Client: The target is a bacterial toxin 50 domain-containing protein from Gordonia sp.

Target sequence: MSKPRSRLISKPDHEFATVKGFTTAIHFGKQAKHLPGQLNYDATKSTITIGITRLQTLVELKAGTGRWEGRAGNKAVIDFGEVIGKHRDPKTGRSADTDRGTVHYSKTGAHVVPAAPNPRKGVHP

Starting nanobody, numbered sequentially: QVQLVESGGGLVQAGGSLRLSCAASGFTSNDYTTWWYRQAPGKEREWVAAILNDDGRTWYADSVKGRFTISRDNAKNTVYLQMNSLKPEDTAVYYCNVFALSSSNVIARYWGQGTQVTVSA

Co-folded model of the target and the binder:
Amino acid sequence: MSKPRSRLISKPDHEFATVKGFTTAIHFGKQAKHLPGQLNYDATKSTITIGITRLQTLVELKAGTGRWEGRAGNKAVIDFGEVIGKHRDPKTGRSADTDRGTVHYSKTGAHVVPAAPNPRKGVHP
Amino acid sequence: QVQLVESGGGLVQAGGSLRLSCAASGFTSNDYTTWWYRQAPGKEREWVAAILNDDGRTWYADSVKGRFTISRDNAKNTVYLQMNSLKPEDTAVYYCNVFALSSSNVIARYWGQGTQVTVSA
């Protein structure tokens, strides 16, 4: 073997797709409020129940779809095509599985908040 | 340290088949996603297919649906791209990459070196 094997080590990069100039890279600190087991997890909020890398993959695949909302134009409601978590109704405190989420974009990254499920088939155990 | 090694590229006539491999090492969990991208000369890199390592769910670009199949072999920590009914427009360097959580709690992409696929008329 004439060539060193060190050339096979993959170097990471942090380049992710962009939507309207916003990175789709998930900001872990913002997302962690919705992830059980994280230090800043807030149990009074909606909860992501899938792995973070899976969530990032779905965001990348669905980027640019869905319905943009908010006065600042920096949120999109997306149908992720699978249950991503539980939406907690702030008035009743009840939670339900959902395949919908609002992607909140900022300069430093995105985070996903589960949204109320589609009445048709929003629940998947 | 993550390592990704593609193999299986080559020269094939239109209508033929190739199977690409992406062998991965250095991961400590199954919470990662493997992607195939390709880049033809003078064109932007385009996404081809993706597979979740945890449950094997797959997605395909419209241009390859029905012709390409992404799959995995967990025992070998290897992802495959079976390419059937190949066309000259499939000619490109094919890259695998992986989304994975880094030690600093940041999701990063890790790229392979690429493997050339050439489809002749």

How does the nanobody sit?

Consultant: All structures and effects here come from a prediction model, with no binding measured. Binder W35, W47 and W59 cover the target helix carrying T57, L58 and L61, while CDR2 aspartates pair with target R54. CDR3 reaches target F16, F28, I52 and E60, and the nanobody's N-terminus lies along target residues 8 to 10.

Client: What about A100F, in CDR3?

Consultant: The alanine only grazes target T53. The change is predicted to be neutral. The pose shifts, but the ring also just brushes T53, so its bulk apparently finds little to fill.

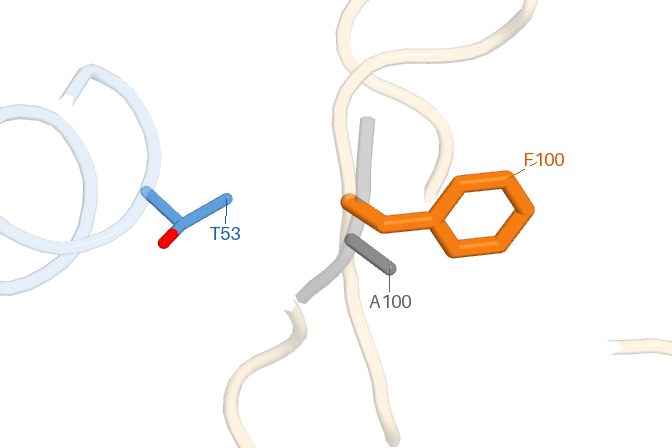
A100F beside target T53, with the old side chain gray, the new one orange and target residues blue. The close-ups each come from a single predicted structure, whose polar contacts are dashed; the text goes by what most predictions agree on, which may be fewer bonds.

Client: And N105F?

Consultant: This CDR3 asparagine rests against target F28. The candidate scores about level with the template, our running best. Phenylalanine keeps that contact in a shifted pose, while binder D31 loses its hold on T53.

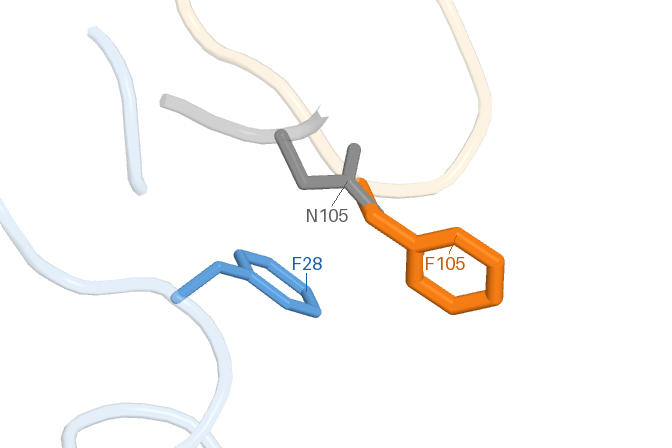
N105F with target F28.

Client: What does D54L do?

Consultant: Binder D54, in CDR2, forms a salt bridge with target R54. The change is a predicted gain and enters the template. Leucine makes no steady contact, but the pose moves and binder W59 picks up T57. The contacts don't clearly explain the benefit; perhaps neighboring D55 makes that bridge dispensable.

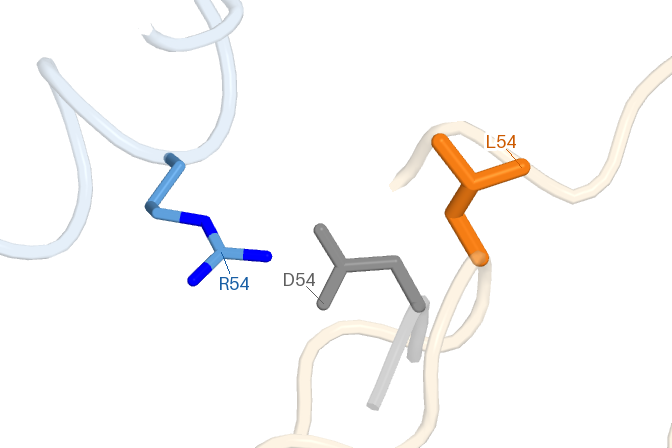
D54L with target R54.

Client: How about A108P?

Consultant: This CDR3 alanine has no lasting target contact. The candidate is expected to be a much weaker binder. Proline skims E15, while binder N105 leaves F28 and I107 leaves F16 and Q56. Its restricted backbone probably distorts the loop.

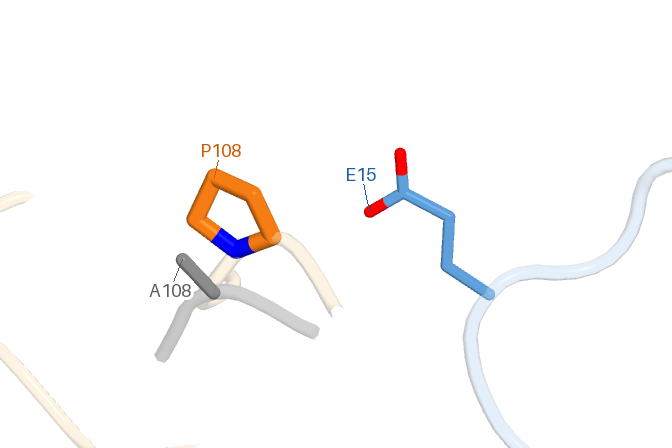
A108P near target E15, with the old binder laid onto the new pose.

Client: What happens with F99Y?

Consultant: Binder F99, in CDR3, lies against target Q56, T57 and E60. Tyrosine is predicted to be deleterious. It keeps Q56 and T57 but loses E60, and binder R109 loses its salt bridge there. The added hydroxyl may crowd this spot.

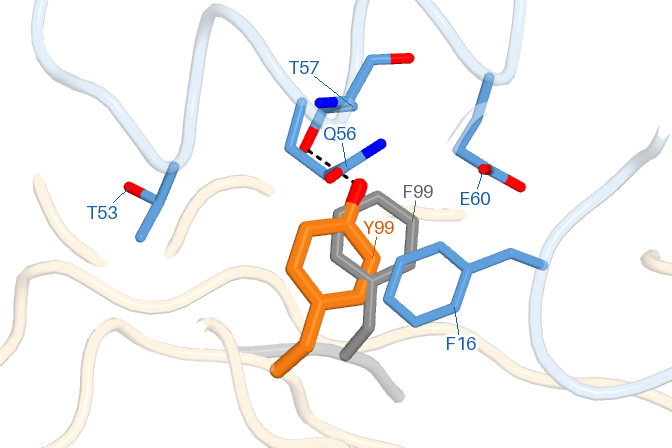
F99Y with target F16, T53, Q56, T57 and E60.

Client: And R109N?

Consultant: That CDR3 arginine hydrogen-bonds to the target's E15 backbone, lies against E15 and F16, and pairs with E60. The result is a large predicted loss. Asparagine touches only H14, probably lacking the reach and charge to link the target's loop and helix.

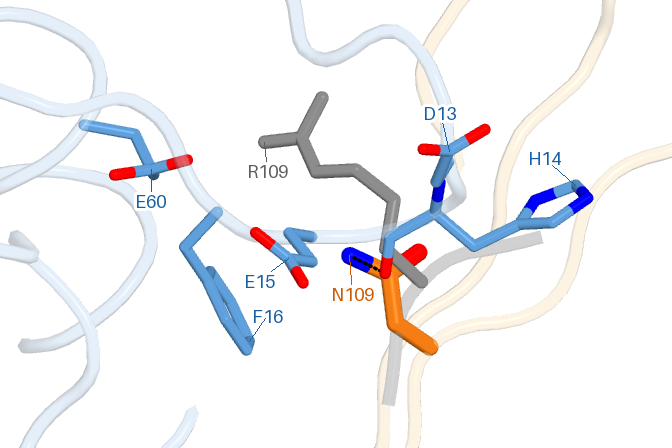
R109N with target D13, H14, E15, F16 and E60.

Client: What about L101E?

Consultant: This CDR3 leucine nestles against target F28 and I52. The candidate is inferior by the score. Glutamate gives up both and merely grazes T53, plausibly because a charge is ill suited to that oily patch.

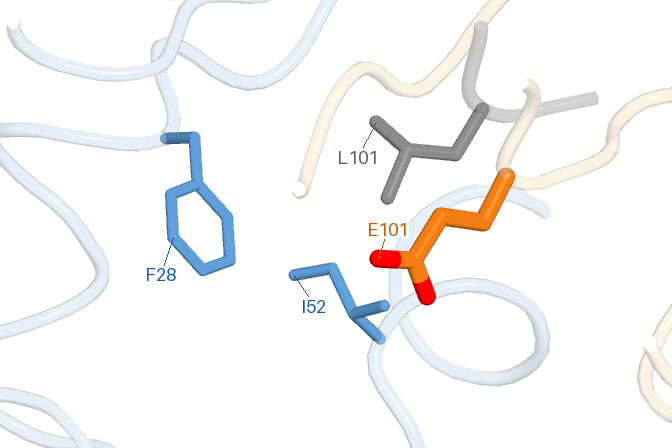
L101E with target F28 and I52.

Client: How does Y110D fare?

Consultant: In the template, this CDR3 tyrosine has no steady target contact. The change is predicted to be strongly deleterious. The model cannot place the candidate reliably, so its contacts offer no explanation.

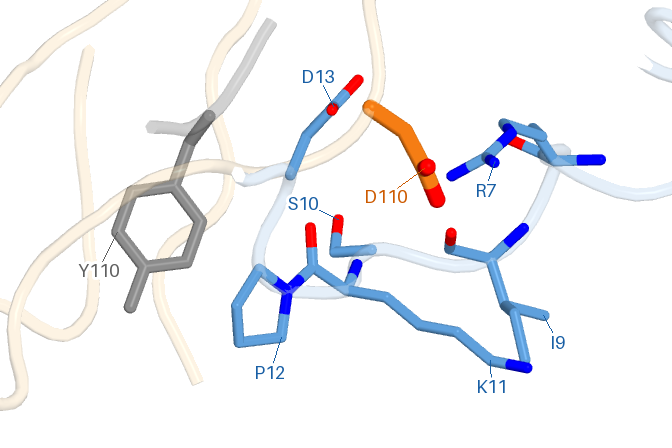
Y110D near target R7 and I9 through D13, with the variant laid onto the earlier design's pose.

Client: And Y32G, in CDR1?

Consultant: The tyrosine just brushes target T53. A much weaker binder is expected. The pose shifts, though glycine brushes T53 too. The contacts don't account for the loss, but glycine may leave the loop too flexible.

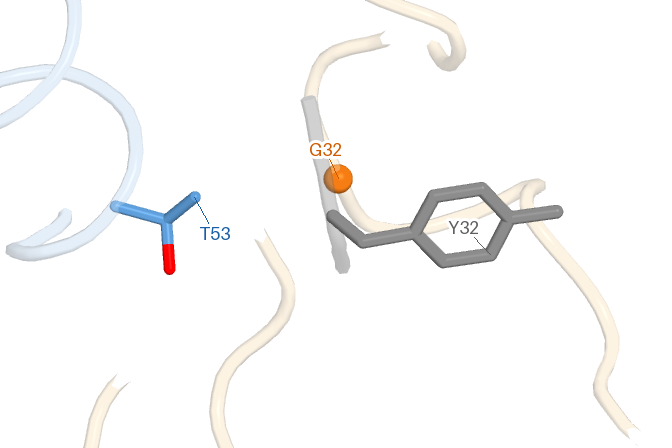
Y32G with target T53.

Client: What about Y110E?

Consultant: It replaces the same tyrosine that lacks a steady target partner. This is a large predicted loss. Glutamate finds no partner either, and CDR3 contacts rearrange: binder L101 and N105 leave F28, S103 meets it, and I107 leaves F16. Since both acids fare badly, the ring may support the loop, or negative charge may be unwelcome here.

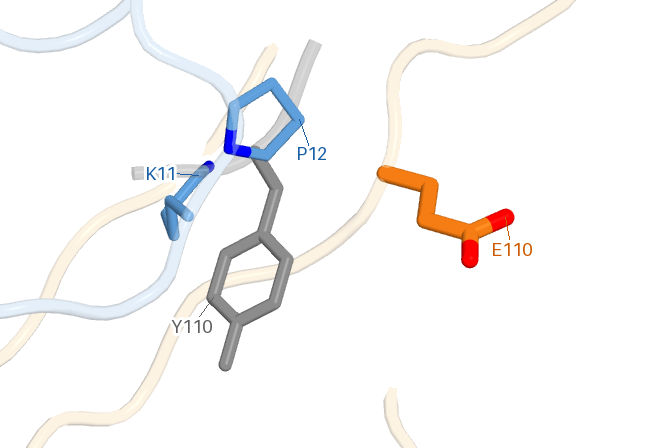
Y110E near target K11 and P12.

Client: And Y32R?

Consultant: Again the tyrosine touches T53 only lightly. Arginine is predicted to be neutral, and makes the same faint contact in a shifted pose. Taken with glycine, this suggests the position needs a substantial side chain, though not necessarily a ring.

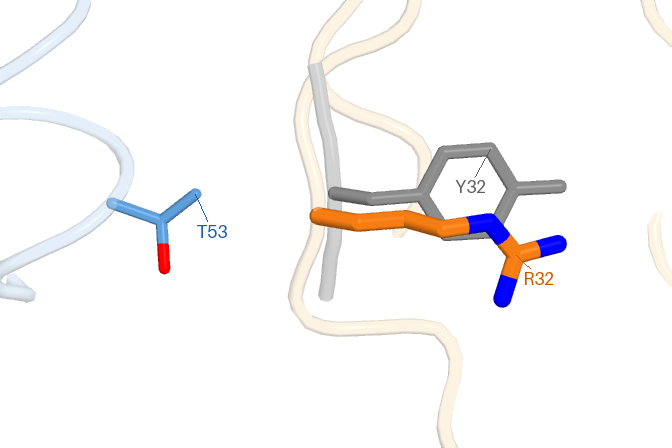
Y32R with target T53.

Client: What does R109H do?

Consultant: It replaces the arginine spanning target E15, F16 and E60. The candidate is far inferior by the score. Histidine preserves the E15 and F16 contacts, including the backbone hydrogen bond, but not the salt bridge. As with asparagine, a shorter, largely uncharged side chain seems a poor substitute.

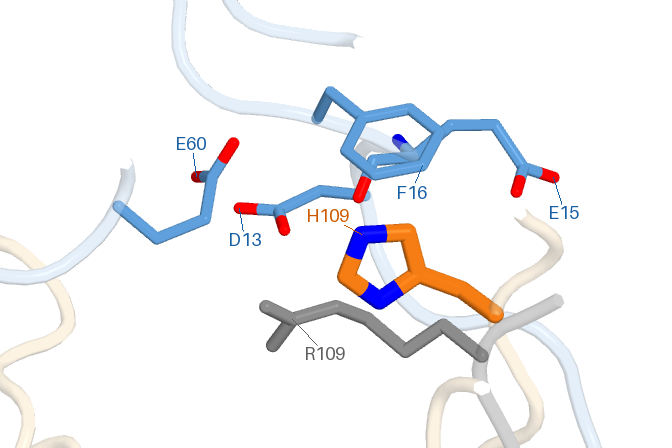
R109H with target D13, E15, F16 and E60.

Client: How about L52D?

Consultant: Binder L52, in CDR2, leans on target T53 and R54. The candidate is expected to be a stronger binder and becomes the template. Aspartate forms a salt bridge with R54, and binder D31 gains hydrogen bonds to the backbone of I52 and T53. These apparently outweigh the loss of binder T33's hydrogen bond to T57 and R109's bridge to E60, so that bridge may be only part of arginine's value.

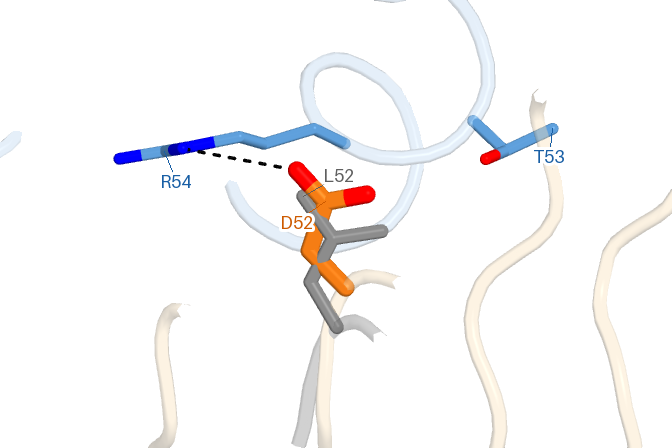
L52D with target T53 and R54.

Client: And S104D?

Consultant: This CDR3 serine makes no steady target contact. The predicted effect is neutral. Aspartate finds no partner either, which probably explains why the charge matters little.

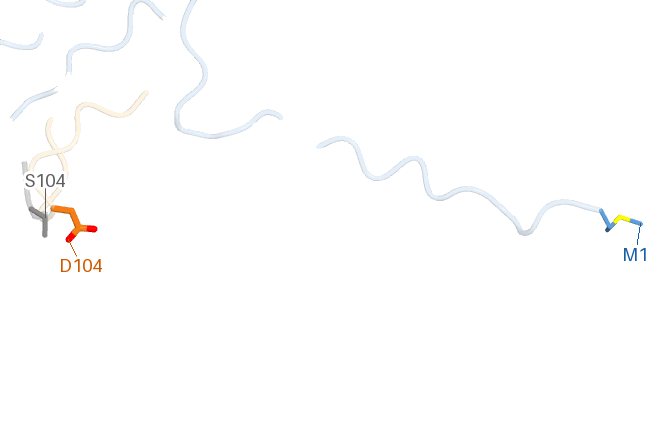
S104D with target M1.

Client: What about N105M?

Consultant: The asparagine still rests on target F28. Neither gain nor loss is predicted. Methionine keeps the contact, as phenylalanine does, so F28 seems to accept varied partners at this position.

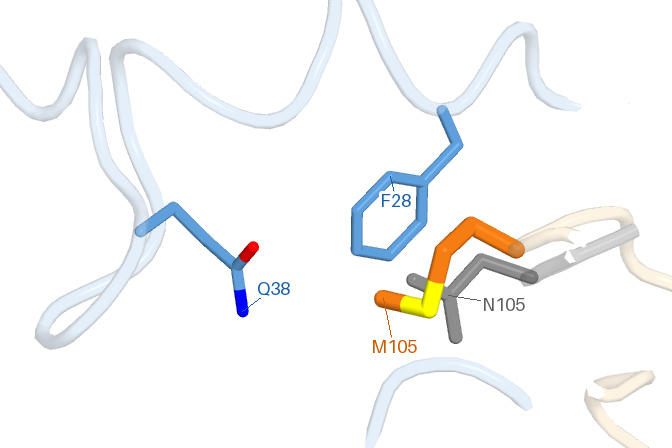
N105M with target F28 and Q38.

Client: And V106I?

Consultant: This CDR3 valine has no stable contact in the template. The candidate is about equal by the score. Isoleucine just reaches target H14, probably too lightly to matter.

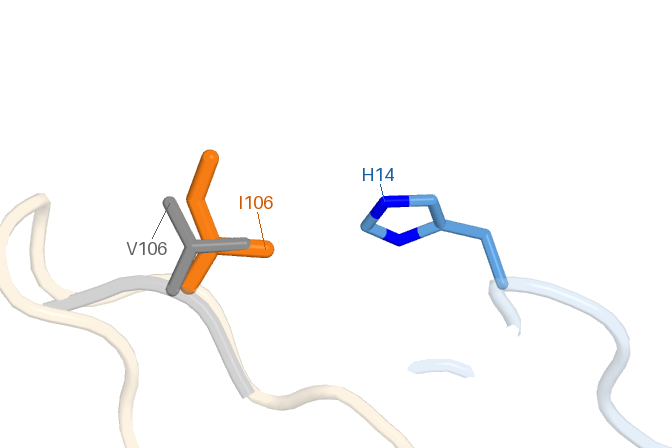
V106I with target H14.

Client: What happens with F99I?

Consultant: Binder F99 now touches target F16, T53, Q56, T57 and E60. The change is predicted to be beneficial and is kept. Isoleucine retains F16, T53 and Q56, and in the shifted pose binder R109 settles against F16. Given tyrosine's result, a compact nonpolar side chain may fit better here, even while touching less.

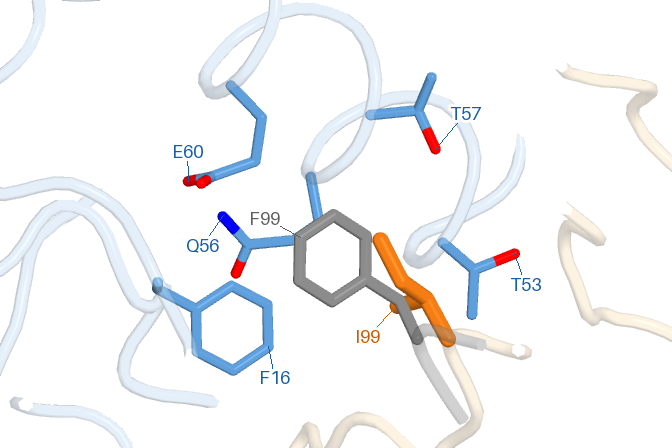
F99I with target F16, T53, Q56, T57 and E60.

Client: Which design comes out best overall?

Consultant: The one carrying L52D+D54L+F99I. It is expected to be a much stronger binder than the start, and its interface is confidently modelled, with R109 again bridging to E60.

Final sequence: QVQLVESGGGLVQAGGSLRLSCAASGFTSNDYTTWWYRQAPGKEREWVAAIDNLDGRTWYADSVKGRFTISRDNAKNTVYLQMNSLKPEDTAVYYCNVIALSSSNVIARYWGQGTQVTVSA

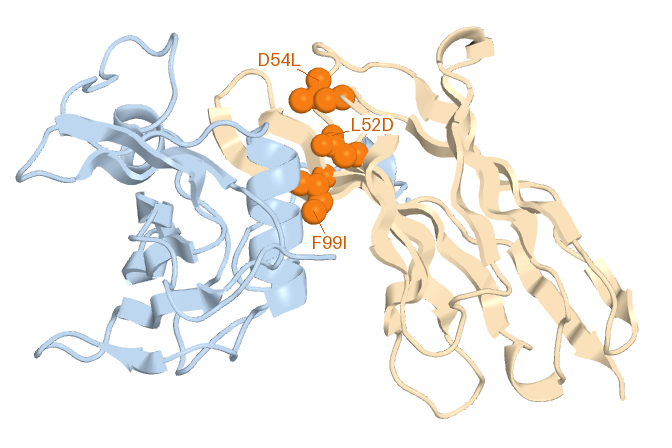
The final complex, with the target pale blue, the binder pale orange and side chains that differ from the start as orange spheres.

Client: So what does this target want from a binder?

Consultant: The predictions favor aspartate at binder position 52, joining D55 against target R54, while leucine is preferred to aspartate at 54. They favor compact isoleucine at 99, nonpolar leucine at 101 beside target F28, and arginine at 109 for E15, F16 and E60.

The modelled interface also rests on residues never varied here. Binder W35, W47 and W59 cover the helix around T57 and L61, D31 and T33 hydrogen-bond around T53, R57 pairs with E82, and I107 meets I26, I52 and Q56.

Binder positions 100, 104, 105 and 106 tolerate the changes tried without clear benefit. The predictions argue against tyrosine at 99, glutamate at 101 and shorter replacements at 109. They also disfavor glycine at 32, proline at 108 and acids at 110, positions that hardly touch the target but may hold the binding loops in shape.